# Substitutions in a minibinder against a Barbavirus DUF6378 domain-containing protein

Target, a Barbavirus DUF6378 domain-containing protein: MEDCMYSQLQQKQLEQEISKLTSTMLLDQVKSIQLERAAEYEQEGGERSFAKIATIFNTLRNTELQPSDIALILSILKDVRFYSQEGLHNDSVIDKISYASLWGELVMEEKI

Starting binder: GKTLRELSDKELANLIGKLEVMESAGAVEYVKAGSDEDEFKKDLLEIEAIVNSKDYKDLTQDDLNTMRDIFKKHGLPNMSNDQLRLFAKAMSQ

Predicted structure:
């Protein structure tokens, strides 16, 4: 009886913690993840994927996609993934916000 | 060339399918630095020739290895045989 009550209480506490995520907390998590990835990128000599992916499609399908178009579509794929699965979708939410911010960065660069 | 807004629904679905394969293989925000862009485009035409040479189900191991080597040369993630066949399927549609 009491072990069952404690387990239910622990589950309820976890659900309350998830429900308390605010938009600014999500932005902080996205920022932290992007900074970590950027540090790895500089350490390994990597490059942003979006232009390379756009080049693949533009070469193979004779399109004129911009890097921002790739980020836009990837953000939408995370929406689809979120609604296609039951259970935990935190990674899809974080990835969606990350791609949306990268889309914004790319669009601003492309307009200049 | 067609911009994103000029794609038909079929062309957009095809693009989404290719992106889904690449994202699942790890081509998300960063990839390793690749070689010259002109060399990349030239090597991509070799991949197109392979994909157009036969049905995706009939691609030989040599075909798949050539595709994998080209992607790896240009900093893209290592793809499994199944992922390469799915990429080829998406390209043929």
């Amino acid at each position: 009886m009491e072990d069952c009550m404690y387990s239910q209480l622990q589950q309820k506490q976890l659900e309350q913690e998830i429900s308390k995520l605010t938009s600014t907390m999500l932005l902080d998590q996205v920022k932290s993840i992007q900074l970590e990835r950027a540090a790895e990128y500089e350490q390994e000599g990597g490059e942003r994927s979006f232009a390379k992916i756009a080049t693949i499609f533009n070469t193979l399908r004779n399109t004129e996609l911009q890097p921002s178009d790739i980020a836009l579509i990837l953000s939408i794929l995370k929406d689809v993934r979120f609604y296609s699965q039951e259970g935990l979708h935190n990674d899809s939410v974080i990835d969606k916000i990350s791609y949306a911010s990268l889309w914004g960065e790319l669009v601003m660069e492309e307009k200049i | 060339g067609k911009t994103l807004r000029e794609l038909s629904d079929k062309e957009l679905a095809n693009l989404i399918g290719k992106l889904e394969v690449m994202e699942s293989a790890g081509a998300v925000e960063y990839v390793k630095a690749g070689s010259d862009e002109d060399e990349f485009k030239k090597d991509l035409l070799e991949i197109e020739a392979i994909v157009n040479s036969k049905d995706y189900k009939d691609l030989t191991q040599d075909d798949l290895n050539t595709m994998r080597d080209i992607f790896k040369k240009h900093g893209l993630p290592n793809m499994s045989n199944d992922q390469l066949r799915l990429f080829a399927k998406a390209m043929s549609q």

The structures and binding effects below, however plausible, were computed rather than measured.

## Candidate 1: L44F

With L44F, predicted binding suffered, and the candidate was dropped. Leu44, on the binder's second helix, had rested against target Thr55, Ile56 and Thr59. Phenylalanine kept only Ile56, and binder His74 and Leu76 lost target Lys52. The rigid ring was probably too bulky here.

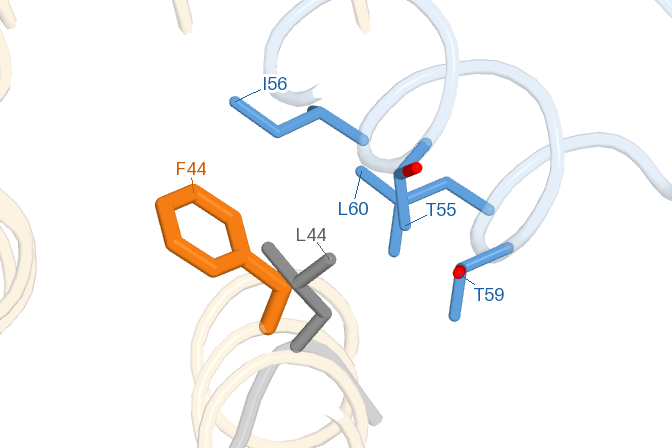
L44F, with the old side chain gray, the new one orange, and target Thr55, Ile56, Thr59 and Leu60 blue. Throughout, dashed lines are the polar contacts of just the one model drawn; some don't hold up in repeat predictions, and the text doesn't count them.

## Candidate 2: T3K+N78A+M91N

The mutant T3K+N78A+M91N was predicted to enhance affinity and became the parent sequence. Binder position 91 traded packing against target Leu60 for a hydrogen bond from its backbone to target Arg61. Position 3 still only grazed the target and 78 made no lasting contact, so M91N was the likeliest contributor, though it was not isolated.

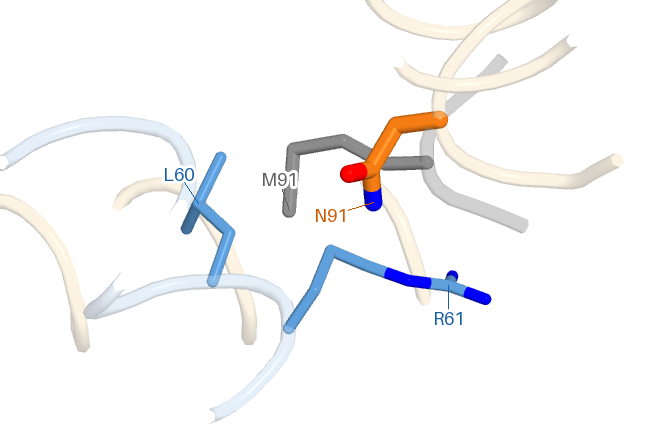
M91N beside target Leu60 and Arg61.

## Candidate 3: A78N+N91M

A78N+N91M on the binder sent modelled binding down, so the parent sequence stayed. Binder Met91 returned to target Leu60 and gave up the bond to Arg61. Since only T3K remained, the earlier gain apparently needed at least one of the two reverted substitutions.

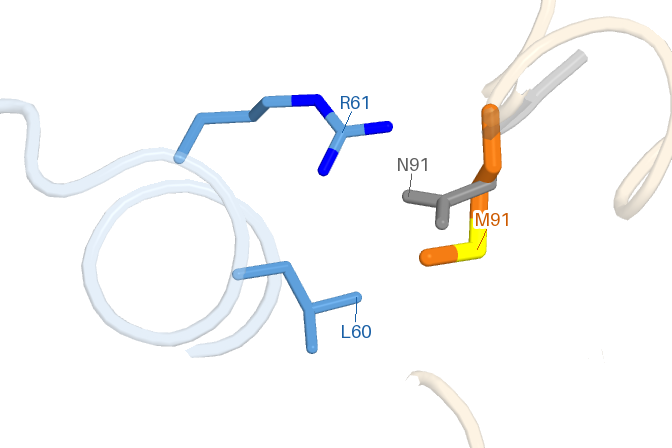
N91M beside target Leu60 and Arg61.

## Candidate 4: L12M+E29Q

L12M+E29Q, placed in the parent sequence, left predicted binding about where it was and was not kept. Binder Glu29 had formed a salt bridge with target Arg37, hydrogen-bonded to Ser49 and touched Leu102. Glutamine merely brushed Ser49. Binder Met12 grazed target Ile73 and binder Ser35 gained a hydrogen bond to target Lys52, possibly compensating.

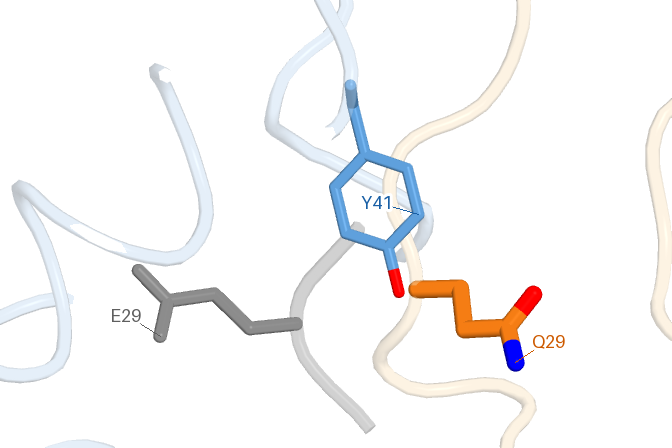
E29Q near target Tyr41, with the old binder overlaid on the new pose.

## Candidate 5: L19V+E29K+L76K

With L19V+E29K+L76K, computed binding suffered badly, and all three were discarded. Binder Lys29 lost the salt bridge to target Arg37, and binder Lys76 lost leucine's contacts with target Lys52 and Ile56. Binder Val19 still found hydrophobic partners. Adding positive charge near a basic surface plausibly hurt, but the blame could not be divided.

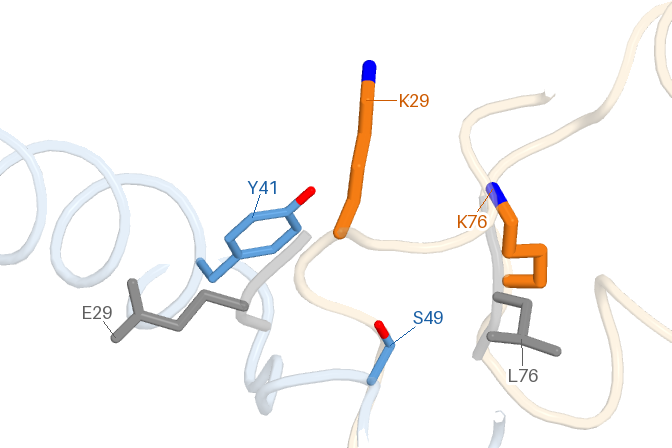
E29K and L76K with target Tyr41 and Ser49, the old binder overlaid on the new pose.

## Candidate 6: L15M+L45Q+E48Y

The mutant L15M+L45Q+E48Y came out roughly neutral in predicted affinity and was not adopted. Binder Met15 kept target Phe57 and Ile73 but lost Leu65. Binder Tyr48 lay against target Leu60 as glutamate had, and position 45 stayed peripheral, so the packing changed little.

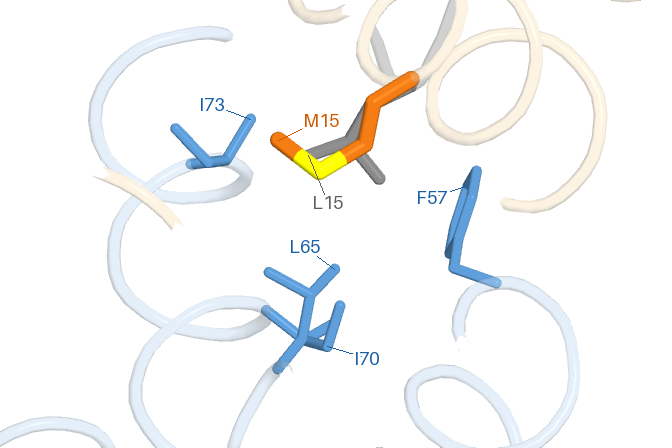
L15M among target Phe57, Leu65, Ile70 and Ile73.

## Candidate 7: F40H

F40H on the binder sent predicted binding far below the parent sequence and was rejected. Phe40, on the binder's second helix, had covered target Lys52, Thr55 and Ile56. The histidine variant could not be placed reliably, leaving its contacts unknown. A smaller, more polar ring presumably served this patch poorly.

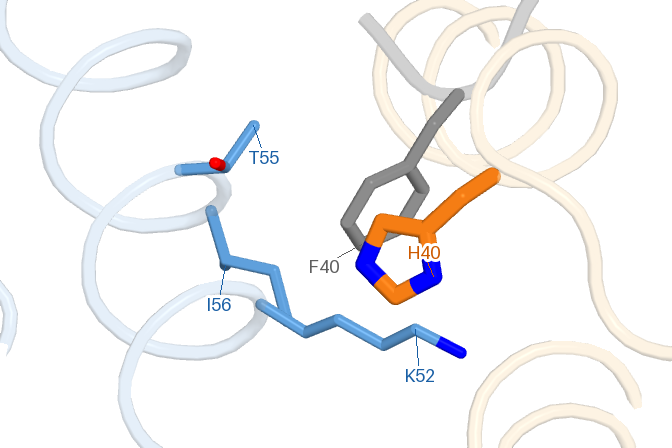
F40H with target Lys52, Thr55 and Ile56.

## Candidate 8: I16V+L44N

Introducing I16V+L44N left expected binding essentially unchanged, and the parent sequence stood. Binder Val16 loosened its contact with target Leu77, while binder Leu19 picked up that residue, Ile53 and Ile70. Binder Asn44 still reached target Ile56 and Thr59. Set beside L44F, this suggested that position 44 tolerated polarity better than bulk.

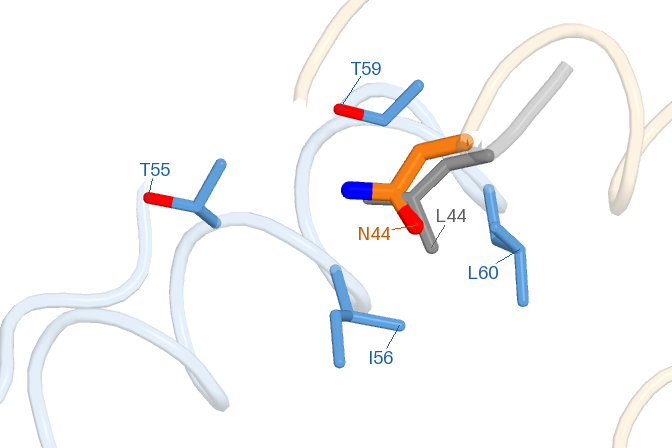
L44N against target Thr55, Ile56, Thr59 and Leu60.

## Candidate 9: E23K

As for E23K, predicted binding was largely unaffected, and it was not kept. Binder Glu23 had formed salt bridges with target Lys78 and Arg81, whereas lysine put a like charge beside both. The contacts did not explain why this cost so little.

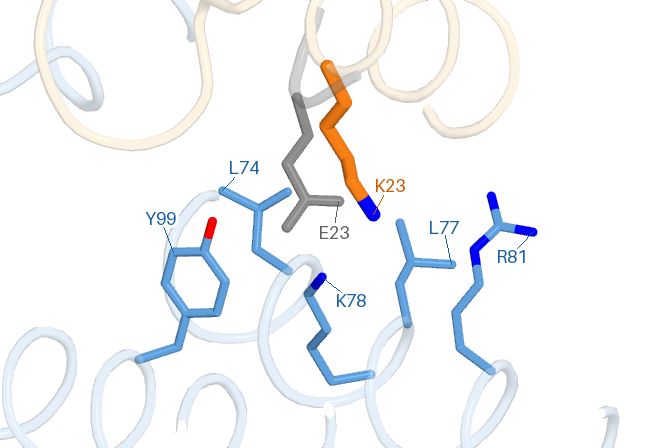
E23K near target Leu74, Leu77, Lys78, Arg81 and Tyr99.

## Candidate 10: A33K+E48K

The prediction classed A33K+E48K as affinity-enhancing, making it the new parent sequence. Binder Lys33, in a loop, kept the backbone hydrogen bond to target Gly45 and added packing against Glu47, whose negative charge may have suited it. Binder Lys48 stayed on target Leu60, and binder Leu19 gained hydrophobic contacts. Either substitution could have been responsible.

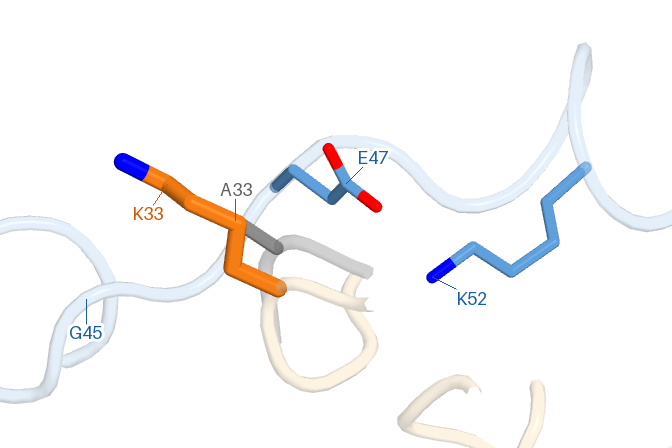
A33K with target Gly45, Glu47 and Lys52.

## Candidate 11: K18E+K33I

K18E+K33I on the binder brought computed binding down and was set aside. Binder Glu18 still touched target Phe57, and binder Ile33 kept its backbone bond while spreading over target Gly45, Gly46 and Glu47. However, binder Leu19 lost target Ile53, Phe57 and Leu77. That loss, or removing the positive charge near target Glu47, may have outweighed the added packing.

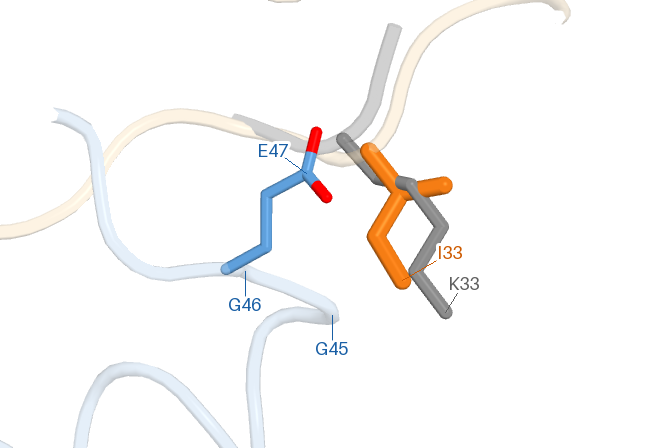
K33I beside target Gly45, Gly46 and Glu47.

## Candidate 12: K18Y

K18Y, placed in the parent sequence, shifted predicted binding favorably and was carried forward. Lys18, on the binder's first helix, had leaned only on target Phe57. Tyrosine covered target Ile53, Ile56 and Phe57 and hydrogen-bonded to the Ile53 backbone. A ring with a polar tip likely suited this hydrophobic patch with its accessible backbone. Binder Glu23 and Ala27 also gained hydrogen bonds, to target Tyr99 and Ser49 respectively.

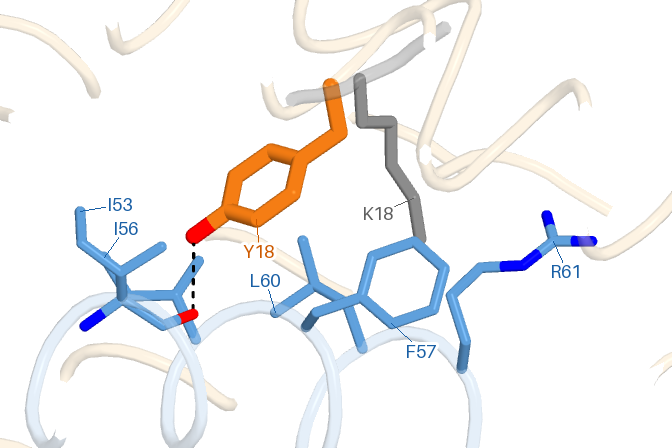
K18Y among target Ile53, Ile56, Phe57, Leu60 and Arg61.

## Candidate 13: L12I+Q93D

With L12I+Q93D, modelled binding was about the same, so neither was retained. Binder Ile12 made no stable contact, and the terminal Asp93 gained a salt bridge with target Arg61. Binder Lys48 lost a hydrogen bond to the target's Thr59 backbone, perhaps cancelling any benefit.

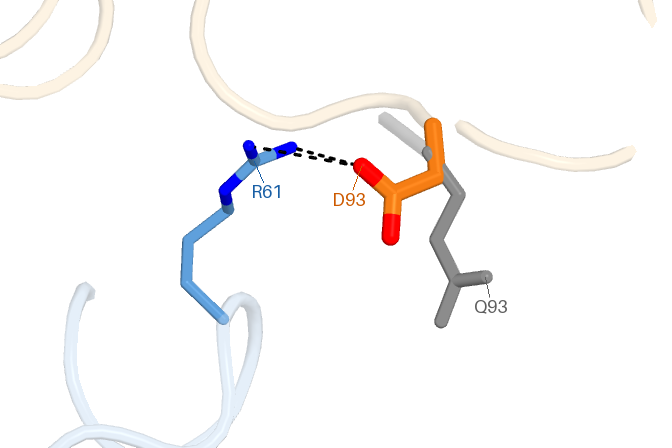
Q93D beside target Arg61.

## Candidate 14: L19P

The mutant L19P was predicted to reduce affinity sharply and was discarded. Binder Leu19 had nestled against target Ile70, Ile73 and Leu74, a surface proline only skimmed. Lacking a backbone NH, proline probably also distorted the first helix, consistent with binder Ile16 losing target Leu77 and binder Tyr18 losing its hydrogen bond.

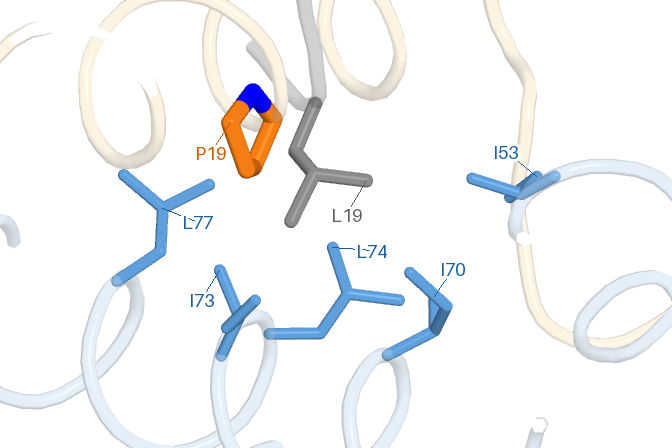
L19P with target Ile53, Ile70, Ile73, Leu74 and Leu77.

## Candidate 15: Y18H

Y18H on the binder left predicted binding roughly flat, and tyrosine stayed. Histidine lost the packing against target Ile53 but preserved the bond to its backbone and the contacts with Ile56 and Phe57. A smaller hydrogen-bonding ring apparently sufficed.

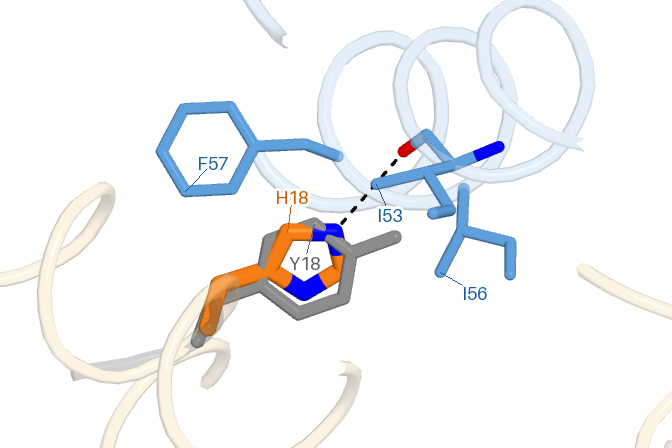
Y18H against target Ile53, Ile56 and Phe57.

## Candidate 16: Y18R+K48Y

Y18R+K48Y, placed in the parent sequence, shifted computed binding very unfavorably and was rejected. Binder Arg18 kept target Phe57, lost Ile53 and Ile56, and brought positive charge near Arg61. Binder Tyr48 lost lysine's bond to the target's Thr59 backbone. Because Tyr48 had been tolerated in candidate 6, albeit in another background, Y18R was the stronger suspect.

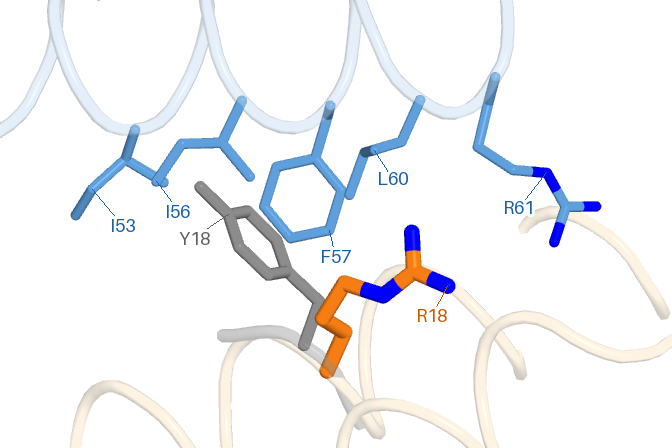
Y18R among target Ile53, Ile56, Phe57, Leu60 and Arg61.

## What the predictions favored

The best design was candidate 12, carrying T3K+K18Y+A33K+E48K+N78A+M91N. It had a confidently modelled interface and was predicted to bind far better than the starting binder.

Final sequence: GKKLRELSDKELANLIGYLEVMESAGAVEYVKKGSDEDEFKKDLLEIKAIVNSKDYKDLTQDDLNTMRDIFKKHGLPAMSNDQLRLFAKANSQ

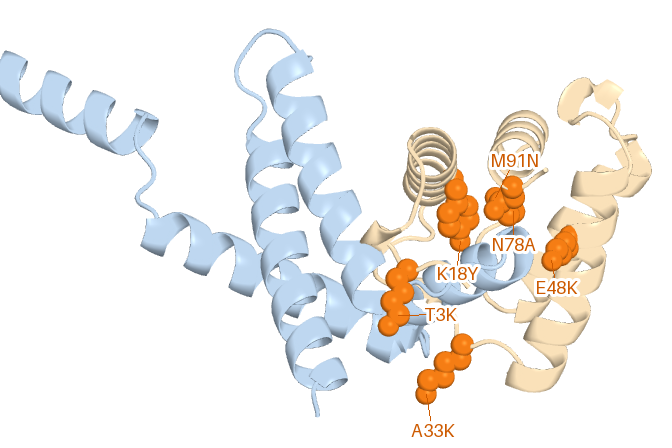
The final complex, with the target pale blue, the binder pale orange and the side chains that differ from the start as orange spheres.

The predictions favored well-fitted hydrophobic cover of the target's helices. On the binder, that meant a hydrogen-bonding ring at 18 over target Ile53, Ile56 and Phe57, a helix-compatible aliphatic residue at 19, phenylalanine at 40 and a modestly sized side chain at 44. Binder Glu29, Val31 and Lys33 added backbone pairing with target Ser49, Glu47 and Gly45. Lysines at binder positions 33 and 48 were favored as a pair, as were Ala78 and Asn91.

The things to avoid were proline at 19, histidine at 40 and a bulky ring at 44. Less certainly, since they came with other substitutions, the predictions also disfavored glutamate or arginine at 18 and lysine at 29 or 76. Candidates that mainly made or broke salt bridges at 23, 29 or 93 barely moved predicted binding, so shape appeared to count for more than charge pairing.